# Substitutions at the interface between an antibody Fv and a retrotransposon gag protein

The target was a retrotransposon gag domain-containing protein from *Linum trigynum*, and the sequence used may represent a single domain of it. The site comprised helices and adjoining loops, with hydrophobic side chains interspersed among charged ones.

Target sequence: MLRGSVVFRGKEGECPRSHLRQFHELIDGIKINAVPVDAIQLRYFPFTLEGQAKEWLDTRPPGSITTFANLEDKFLTRYHPPSKTADL

Starting antibody Fv: VH: QVQLVQSGAEVKKPGSSVKVSCKASGYTYTINWANWVRQAPGQGLEWMGWIDVNDGYAYYNPKFKGRVTITADKSTSTAYMELSSLRSEDTAVYYCARDGYYGGMAYWGQGTTVTVSS VL: DIVMTQSPDSLAVSLGERATINCRSSQSYNKILAPLLLEWYQQKPGQPPKLLIYKASNRASGVPDRFSGSGSGTDFTLTISSLQAEDVAVYYCFHNFISSSTFGGGTKVEIK

The two are predicted to dock like this:
Amino acid sequence: MLRGSVVFRGKEGECPRSHLRQFHELIDGIKINAVPVDAIQLRYFPFTLEGQAKEWLDTRPPGSITTFANLEDKFLTRYHPPSKTADL
Amino acid sequence: QVQLVQSGAEVKKPGSSVKVSCKASGYTYTINWANWVRQAPGQGLEWMGWIDVNDGYAYYNPKFKGRVTITADKSTSTAYMELSSLRSEDTAVYYCARDGYYGGMAYWGQGTTVTVSS
Amino acid sequence: DIVMTQSPDSLAVSLGERATINCRSSQSYNKILAPLLLEWYQQKPGQPPKLLIYKASNRASGVPDRFSGSGSGTDFTLTISSLQAEDVAVYYCFHNFISSSTFGGGTKVEIK
């Protein structure tokens, strides 16, 4: 099975948790000796965002994102609020 | 408007070190990465490393490991590249570059010529 | 480590004709991610490099539509559909791979 593009635009109907799952699967295919996974994730996650989602990321306060866990939490808060998380 | 202004040309003796600065103005992106790229006379582009200006963690081309140190001062939006143990083949133009809104090195400094006299 | 190989080393093309520059990576880690990592740069004598293409196929701001990028996996192409005098430059591909980031060797484009 060919995987589709890994792109998230922030549109209605896009699932942020499905996007994160696809992104983690993409990252599992990358091994760079002596480079932490966190650094790989931080470098490439922005490349998977377009439209409103890219704009959202680039309007975060300077210095507010320093780890991928931090970015992931902010992304889910913006696009998958806790009340919707309970429905999983 | 984003501008990157680099420190001036340097003439150095073999065995010494050089530190080049690159100050950004108008750069307001949350993801804040600075690259260093060099070019020897008549040669191609060579990526040296980059730094996340926000946390100060740098990544290096293994070719330069042990000789290059990349640092940043977040409060002045300035990145630095220091190359030690200079030799004649380090004579080059040294560029800084910052990522654009959609990715890629969209903003470049004017370049800093470093001449290592033999 | 990844090696980026450009071909040809130099290319002479008549004004208004098509120029094609190839870039091949020594390996690809992920067919979906690999296009996202590829960039093209133009450099004229005495000037800094200029970003032309990011994510293999997206033109940077202000880049004329005669420039296009394509490819996936290990094989990528920069095309100038109708060469202009101002397009005389050296063109570099760049593979954005954190500490393994690297430029190709460059392709010099000239007017025939």

Residues were numbered sequentially along each chain, without a standard antibody scheme. All structures and outcomes were computed, and none was tested by experiment. A script chose the substitutions and applied each set to the running best, initially the starting design.

## 1. Heavy-chain I31F with light-chain L36R and K55R

Heavy-chain I31F (CDR-H1), light-chain L36R (CDR-L1) and light-chain K55R (CDR-L2) left predicted affinity essentially unchanged. Where isoleucine had grazed target P46 and L57, phenylalanine packed against both and against I65. Light-chain R36 formed a hydrogen bond to the backbone of target V6, while light-chain R55 kept the lysine's contacts with target F47 and added a salt bridge to E50. These extra contacts brought no evident benefit, and the starting design was retained.

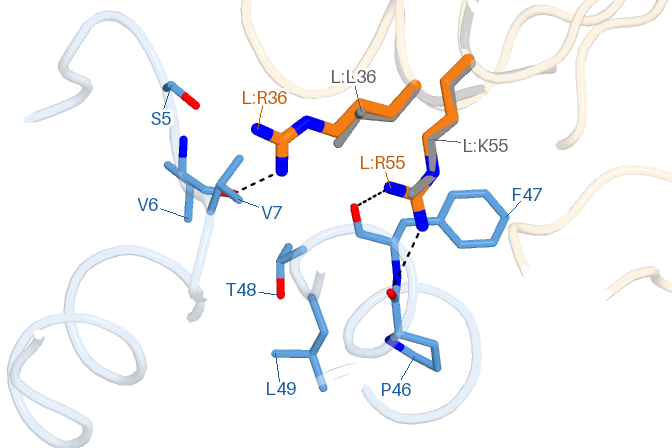
Light-chain K55R and L36R near target V6, P46 and F47, with old side chains in gray, new ones in orange and target residues in blue. Here and below, any dashes link polar atoms that lie close in one sampled model; the description keeps to bonds found in a majority of the models.

## 2. Light-chain N30L and K55F

The predicted effect of light-chain N30L (CDR-L1) and K55F (CDR-L2) was negative. The asparagine had only brushed target L26, whereas the lysine had rested on target F47 and hydrogen-bonded to its backbone. A phenylalanine side chain cannot donate that bond, but the variant could not be placed reliably, so the cause remained uncertain.

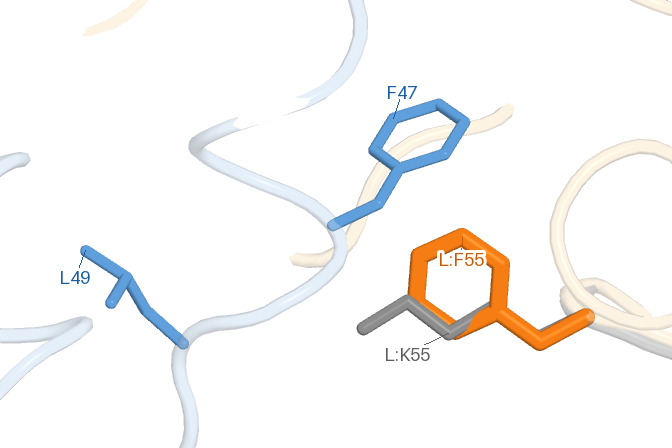
Light-chain K55F beside target F47 and L49, with the variant superimposed on the earlier pose.

## 3. Heavy-chain W33D with light-chain S99Y

Predicted affinity was lower with heavy-chain W33D (CDR-H1) and light-chain S99Y (CDR-L3). The tryptophan had covered target L42, R43 and P46, and the serine had lain just within reach of target I32 and V35. No dependable structure emerged. Replacing a broad ring with a small carboxylate may have cost hydrophobic packing, although the bulky tyrosine could also have contributed.

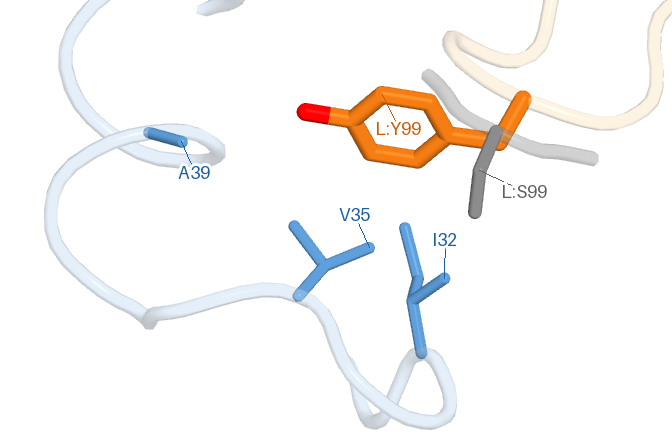
Light-chain S99Y near target I32, V35 and A39.

## 4. Light-chain L37M

Light-chain L37M (CDR-L1) had a neutral predicted effect. Methionine lay against target Y44 as leucine had, consistent with an exchange between similarly sized nonpolar residues. Elsewhere, heavy-chain T30 gained contact with target D58, and light-chain N96 lost its hydrogen bond to target R43. The substitution was not kept.

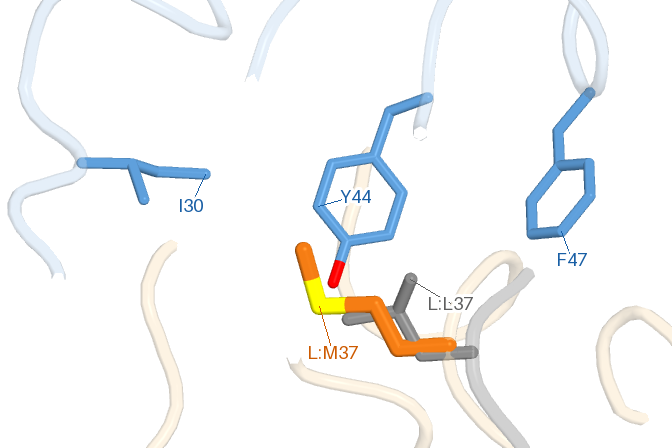
Light-chain L37M with target I30, Y44 and F47.

## 5. Heavy-chain T30S with light-chain L33V and I98L

Together, heavy-chain T30S (CDR-H1), light-chain L33V (CDR-L1) and light-chain I98L (CDR-L3) lowered predicted affinity. Heavy-chain T30 had hydrogen-bonded to the backbone of target R60, and light-chain L33 had contacted target I30. Light-chain I98 had nestled among target I32, V35, I40, R43 and Y44. Even conservative changes in length or branching can spoil a close fit, but without a reliable pose the loss could not be localized.

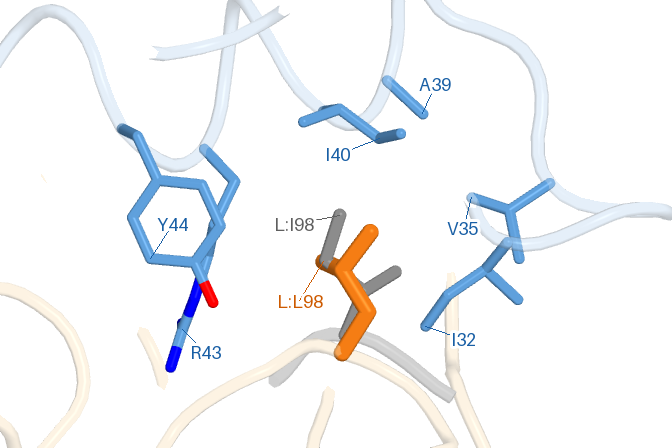
Light-chain I98L among target I32, V35, I40, R43 and Y44.

## 6. Heavy-chain Y29I with light-chain N96D and F97K

Combining heavy-chain Y29I (CDR-H1) with light-chain N96D and F97K (CDR-L3) had a negative predicted effect. The tyrosine had made only marginal contact with target D58. The asparagine had hydrogen-bonded to target R43 and Y44, and the phenylalanine had covered target I30 and I32. The new arrangement was unresolved, though a charged lysine would plausibly suit those isoleucines poorly. The starting design remained the running best.

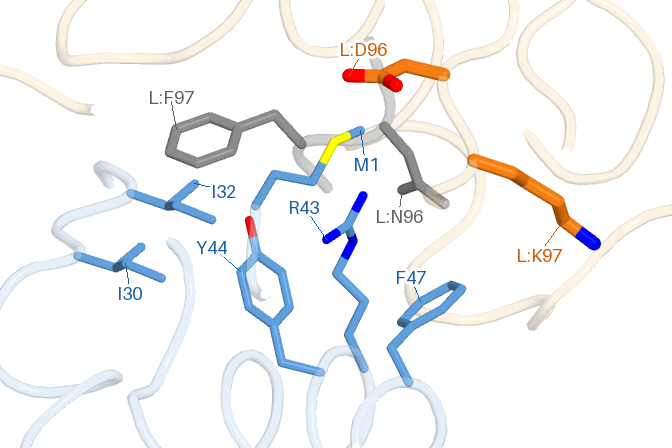
Light-chain N96D and F97K near target I30, I32, R43 and Y44.

## 7. Heavy-chain Y27R and D99L with light-chain S99I

Predicted affinity was higher with heavy-chain Y27R (CDR-H1), heavy-chain D99L (CDR-H3) and light-chain S99I (CDR-L3). The arginine skimmed target D58, where tyrosine had made no steady contact. The leucine gave up the aspartate's salt bridge to target R43 and found no stable partner. The isoleucine settled against target I32, which serine had scarcely reached. This added hydrophobic packing was a plausible explanation, although it was not isolated. All three substitutions were carried forward.

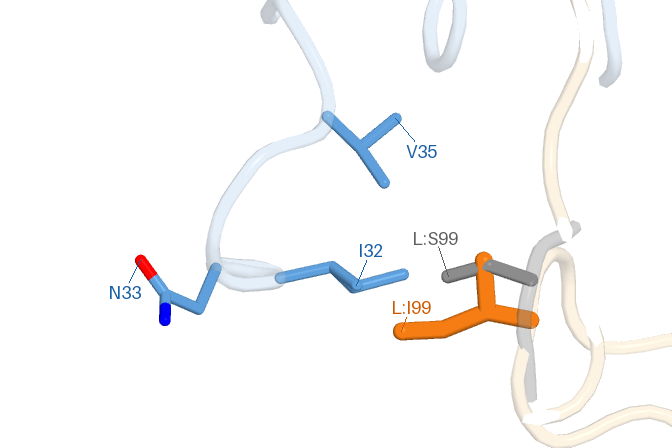
Light-chain S99I beside target I32, N33 and V35.

## 8. Heavy-chain L99D

The reversion heavy-chain L99D (CDR-H3) made no appreciable difference to predicted affinity. Aspartate restored the salt bridge to target R43, whose benefit may have been offset by the cost of removing water from both charges. The preceding gain therefore probably arose from one or both of the other substitutions. Leucine stayed in the running best.

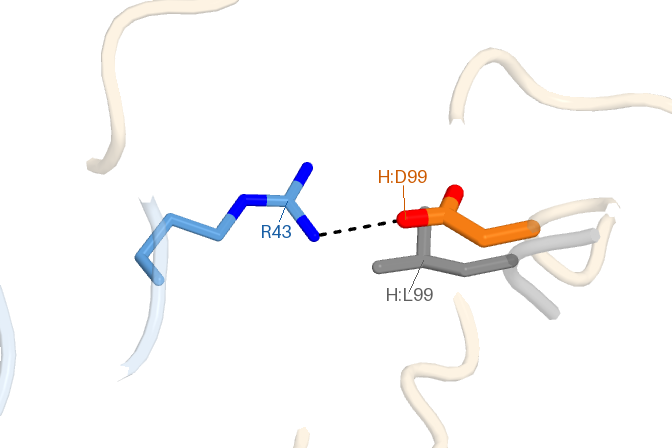
Heavy-chain L99D and target R43.

## 9. Heavy-chain T30V and Y102R with light-chain I99L

Heavy-chain T30V (CDR-H1), heavy-chain Y102R (CDR-H3) and light-chain I99L (CDR-L3) gave lower predicted affinity and were discarded. The threonine had hydrogen-bonded to the backbone of target L57 and R60, whereas valine, which lacks a hydroxyl, held no steady contact. The arginine likewise failed to replace the tyrosine's packing against target E50. Leucine still met target I32, so the visible losses lay in the heavy chain, though their separate effects were unknown.

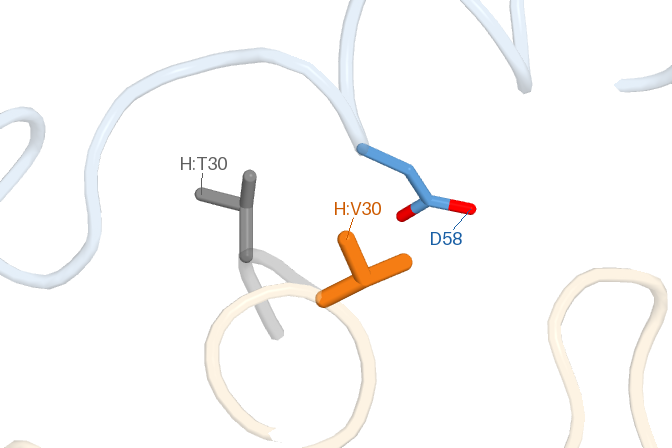
Heavy-chain T30V near target D58, with the old binder superimposed on the new pose.

## 10. Light-chain L37R

Light-chain L37R (CDR-L1) had a strongly negative predicted effect. In the running best, leucine had rested against target Y44 and F47, but the variant yielded no trustworthy pose. Since methionine had been tolerated in trial 4, this aromatic patch appeared to accept a medium-sized nonpolar residue much more readily than a long, charged one.

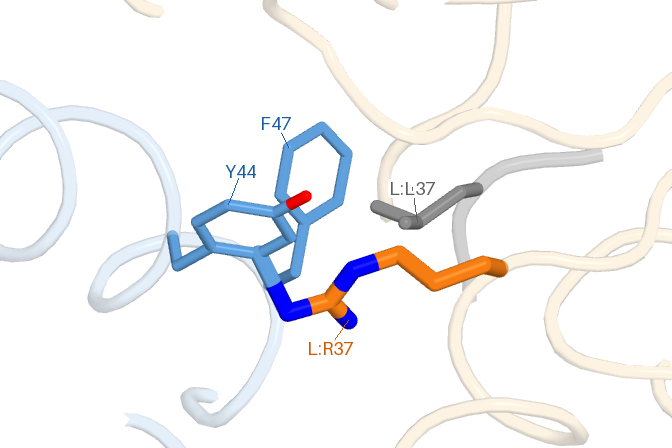
Light-chain L37R beside target Y44 and F47.

## 11. Light-chain I32M, L37V and K55P

Predicted affinity was far lower after light-chain I32M and L37V (CDR-L1) and K55P (CDR-L2). The isoleucine had contacted target V6 and L26, the leucine target Y44 and F47, and the lysine target F47. Valine shortens the side chain's reach, while proline removes a hydrogen-bond donor and constrains the backbone. Any of the changes could have mattered, as the complex was not modelled with confidence.

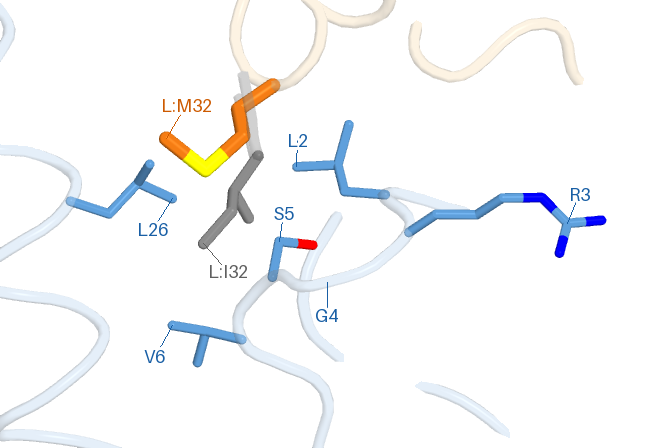
Light-chain I32M near target L2, G4, V6 and L26.

## 12. Heavy-chain Y101I and Y102W with light-chain L37A

A large negative effect was predicted for heavy-chain Y101I and Y102W (CDR-H3) with light-chain L37A (CDR-L1). Heavy-chain Y101 had engaged target K54, E55 and D58, and its neighbour had leaned on target E50. Isoleucine offers no polar group to this charged surface, and alanine was probably too short to cover target Y44 and F47. No reliable structure was available to test either explanation, and the trial 7 design remained the running best.

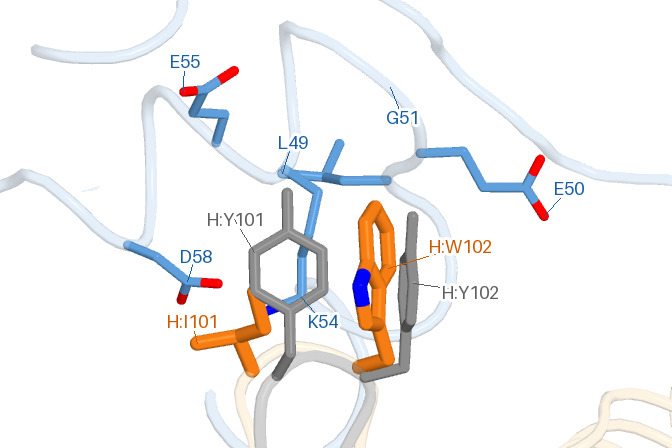
Heavy-chain Y101I and Y102W near target E50, K54, E55 and D58, with the variant overlaid on the earlier pose.

## 13. Heavy-chain D52F and Y101H

Heavy-chain D52F (CDR-H2) and Y101H (CDR-H3) gave far higher predicted affinity. Aspartate had made no steady contact, whereas phenylalanine packed against target L42 and T66. Histidine preserved the backbone hydrogen bond to target K54 and the packing against K54 and D58, while exchanging a bond to the backbone of target E55 for one to D58.

Nearby, heavy-chain I31 and N54 gained contacts with target I65, and heavy-chain Y57 with target P36, although some packing against target I32, F47 and E50 was lost. Burial of nonpolar surface and a better-placed hydrogen bond may both have contributed. Both substitutions entered the running best.

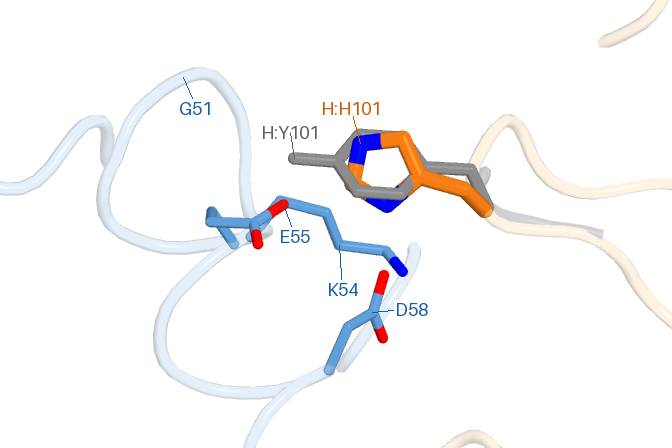
Heavy-chain Y101H with target K54, E55 and D58.

## 14. Heavy-chain H101Y with light-chain I98W

With heavy-chain H101Y (CDR-H3) and light-chain I98W (CDR-L3), predicted affinity was much lower. Tyrosine lost the histidine's hydrogen bond to target D58. Tryptophan occupied much the same pocket as isoleucine and reached target I32, but lost both the packing and the backbone hydrogen bond with target Y44. Heavy-chain contacts with target A34, P36 and L42 also disappeared, suggesting that the larger side chains shifted the interface. Their effects could not be separated, and neither was kept.

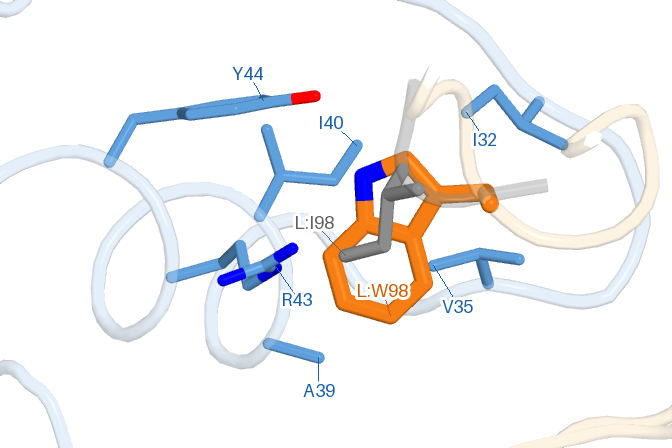
Light-chain I98W among target I32, V35, A39, I40, R43 and Y44.

## 15. Heavy-chain F52Y with light-chain I32L and S101N

Predicted affinity held roughly level with heavy-chain F52Y (CDR-H2), light-chain I32L (CDR-L1) and light-chain S101N (CDR-L3). Tyrosine retained the ring's packing and added a hydrogen bond to the backbone of target I65. Leucine kept target L26 but lost L2 and G4, and asparagine, like serine, hardly reached target R43. Some light-chain contacts with target Y44 and F47 were lost, and heavy-chain D55 approached the like-charged target D38. Gains and losses may have cancelled, and the running best was unchanged.

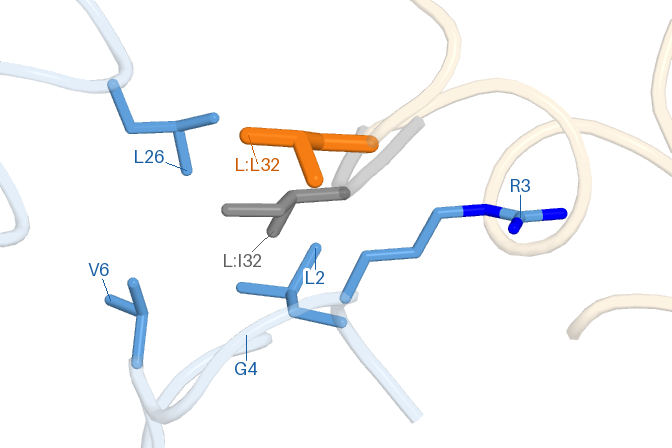
Light-chain I32L near target L2, G4 and L26.

## 16. Heavy-chain R27Y

The predicted effect of the reversion heavy-chain R27Y (CDR-H1) was positive. Arginine had only skirted target D58 and T59, whereas tyrosine lay against target P62, an often favorable pairing of aromatic ring and proline. Contacts along the loop also shifted. Heavy-chain T28 moved from target P62 to D58, heavy-chain Y29 moved from target D58 to P46 and L57, and heavy-chain T30 lost its bond to the backbone of target L57. Because the same tyrosine had lacked a steady contact in the starting design, its value probably depended on the intervening changes. It was carried forward.

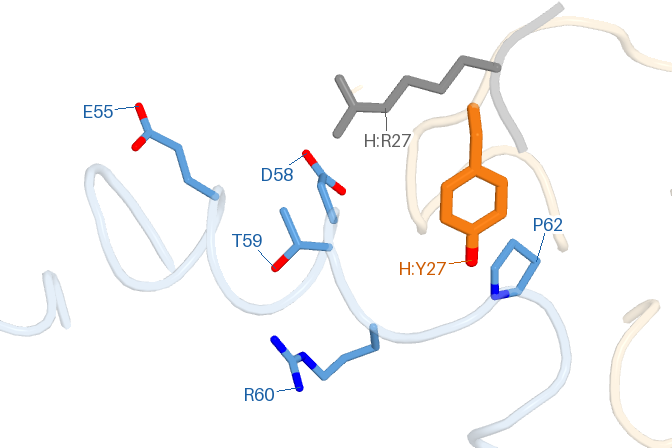
Heavy-chain R27Y beside target D58, T59 and P62.

## 17. Heavy-chain W33F

Heavy-chain W33F (CDR-H1) lowered predicted affinity and was not retained. Phenylalanine still contacted target L42 and R43, but heavy-chain Y27, T28 and Y29 lost their packing against target P62, D58 and P46, respectively. New hydrogen bonds from heavy-chain T30 to the target backbone did not compensate. The larger tryptophan may therefore have helped to position the whole loop.

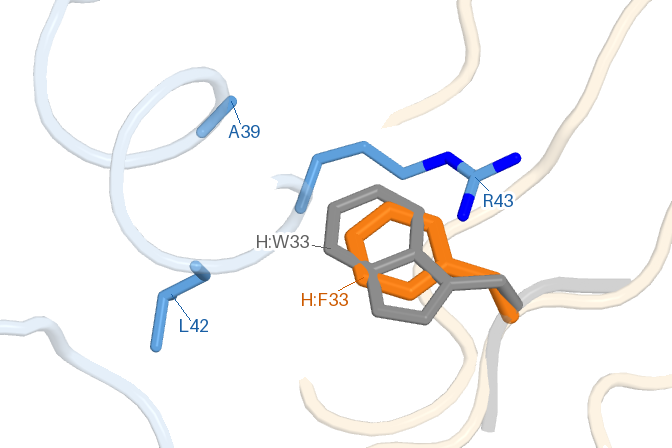
Heavy-chain W33F with target A39, L42 and R43.

## The best design and the target's preferences

The best design overall came from trial 16. It differed from the start by heavy-chain D52F, D99L and Y101H and light-chain S99I, and it had a confidently modelled interface and far higher predicted affinity.

Final sequence: VH: QVQLVQSGAEVKKPGSSVKVSCKASGYTYTINWANWVRQAPGQGLEWMGWIFVNDGYAYYNPKFKGRVTITADKSTSTAYMELSSLRSEDTAVYYCARLGHYGGMAYWGQGTTVTVSS VL: DIVMTQSPDSLAVSLGERATINCRSSQSYNKILAPLLLEWYQQKPGQPPKLLIYKASNRASGVPDRFSGSGSGTDFTLTISSLQAEDVAVYYCFHNFIISSTFGGGTKVEIK

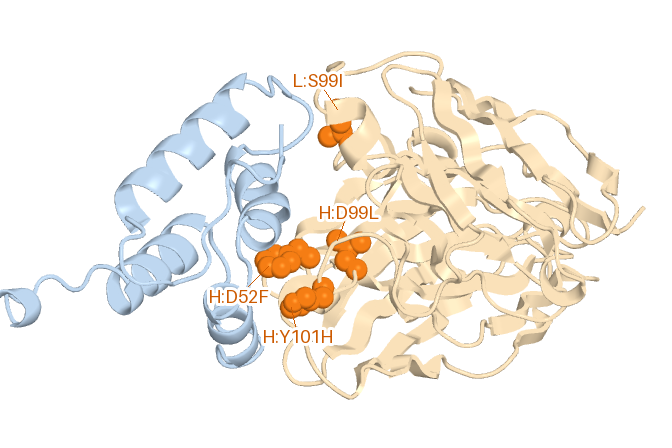
The final complex, with the target in pale blue, the binder in pale orange and side chains that differ from the start as orange spheres.

The predictions favored closely fitted nonpolar residues over the target surface from I30 to Y44. Light-chain L33, F97, I98 and I99 supplied these, with light-chain I98 also forming a backbone hydrogen bond to target Y44. Around target L42, they favored tryptophan at heavy-chain position 33 and an aromatic ring at heavy-chain position 52. Heavy-chain Y27 and Y29 extended the packing to target P62, P46, L57 and I65. Polar contacts came from heavy-chain H101 at target K54 and D58, heavy-chain N54 and framework K74 at the backbone of target I65 and G63, and light-chain N96 at target R43. The gains associated with heavy-chain F52 and H101 and light-chain I99 were seen only in combinations.

The predictions most clearly disfavored arginine at light-chain position 37, where leucine or methionine served, along with a smaller ring at heavy-chain position 33 and, in the later design, arginine at heavy-chain position 27. Combined substitutions also suggested caution in reshaping light-chain I98. Added salt bridges to target R43 or E50 brought no evident gain, so the models appeared to favor hydrophobic fit and well-placed hydrogen bonds over additional charge pairing.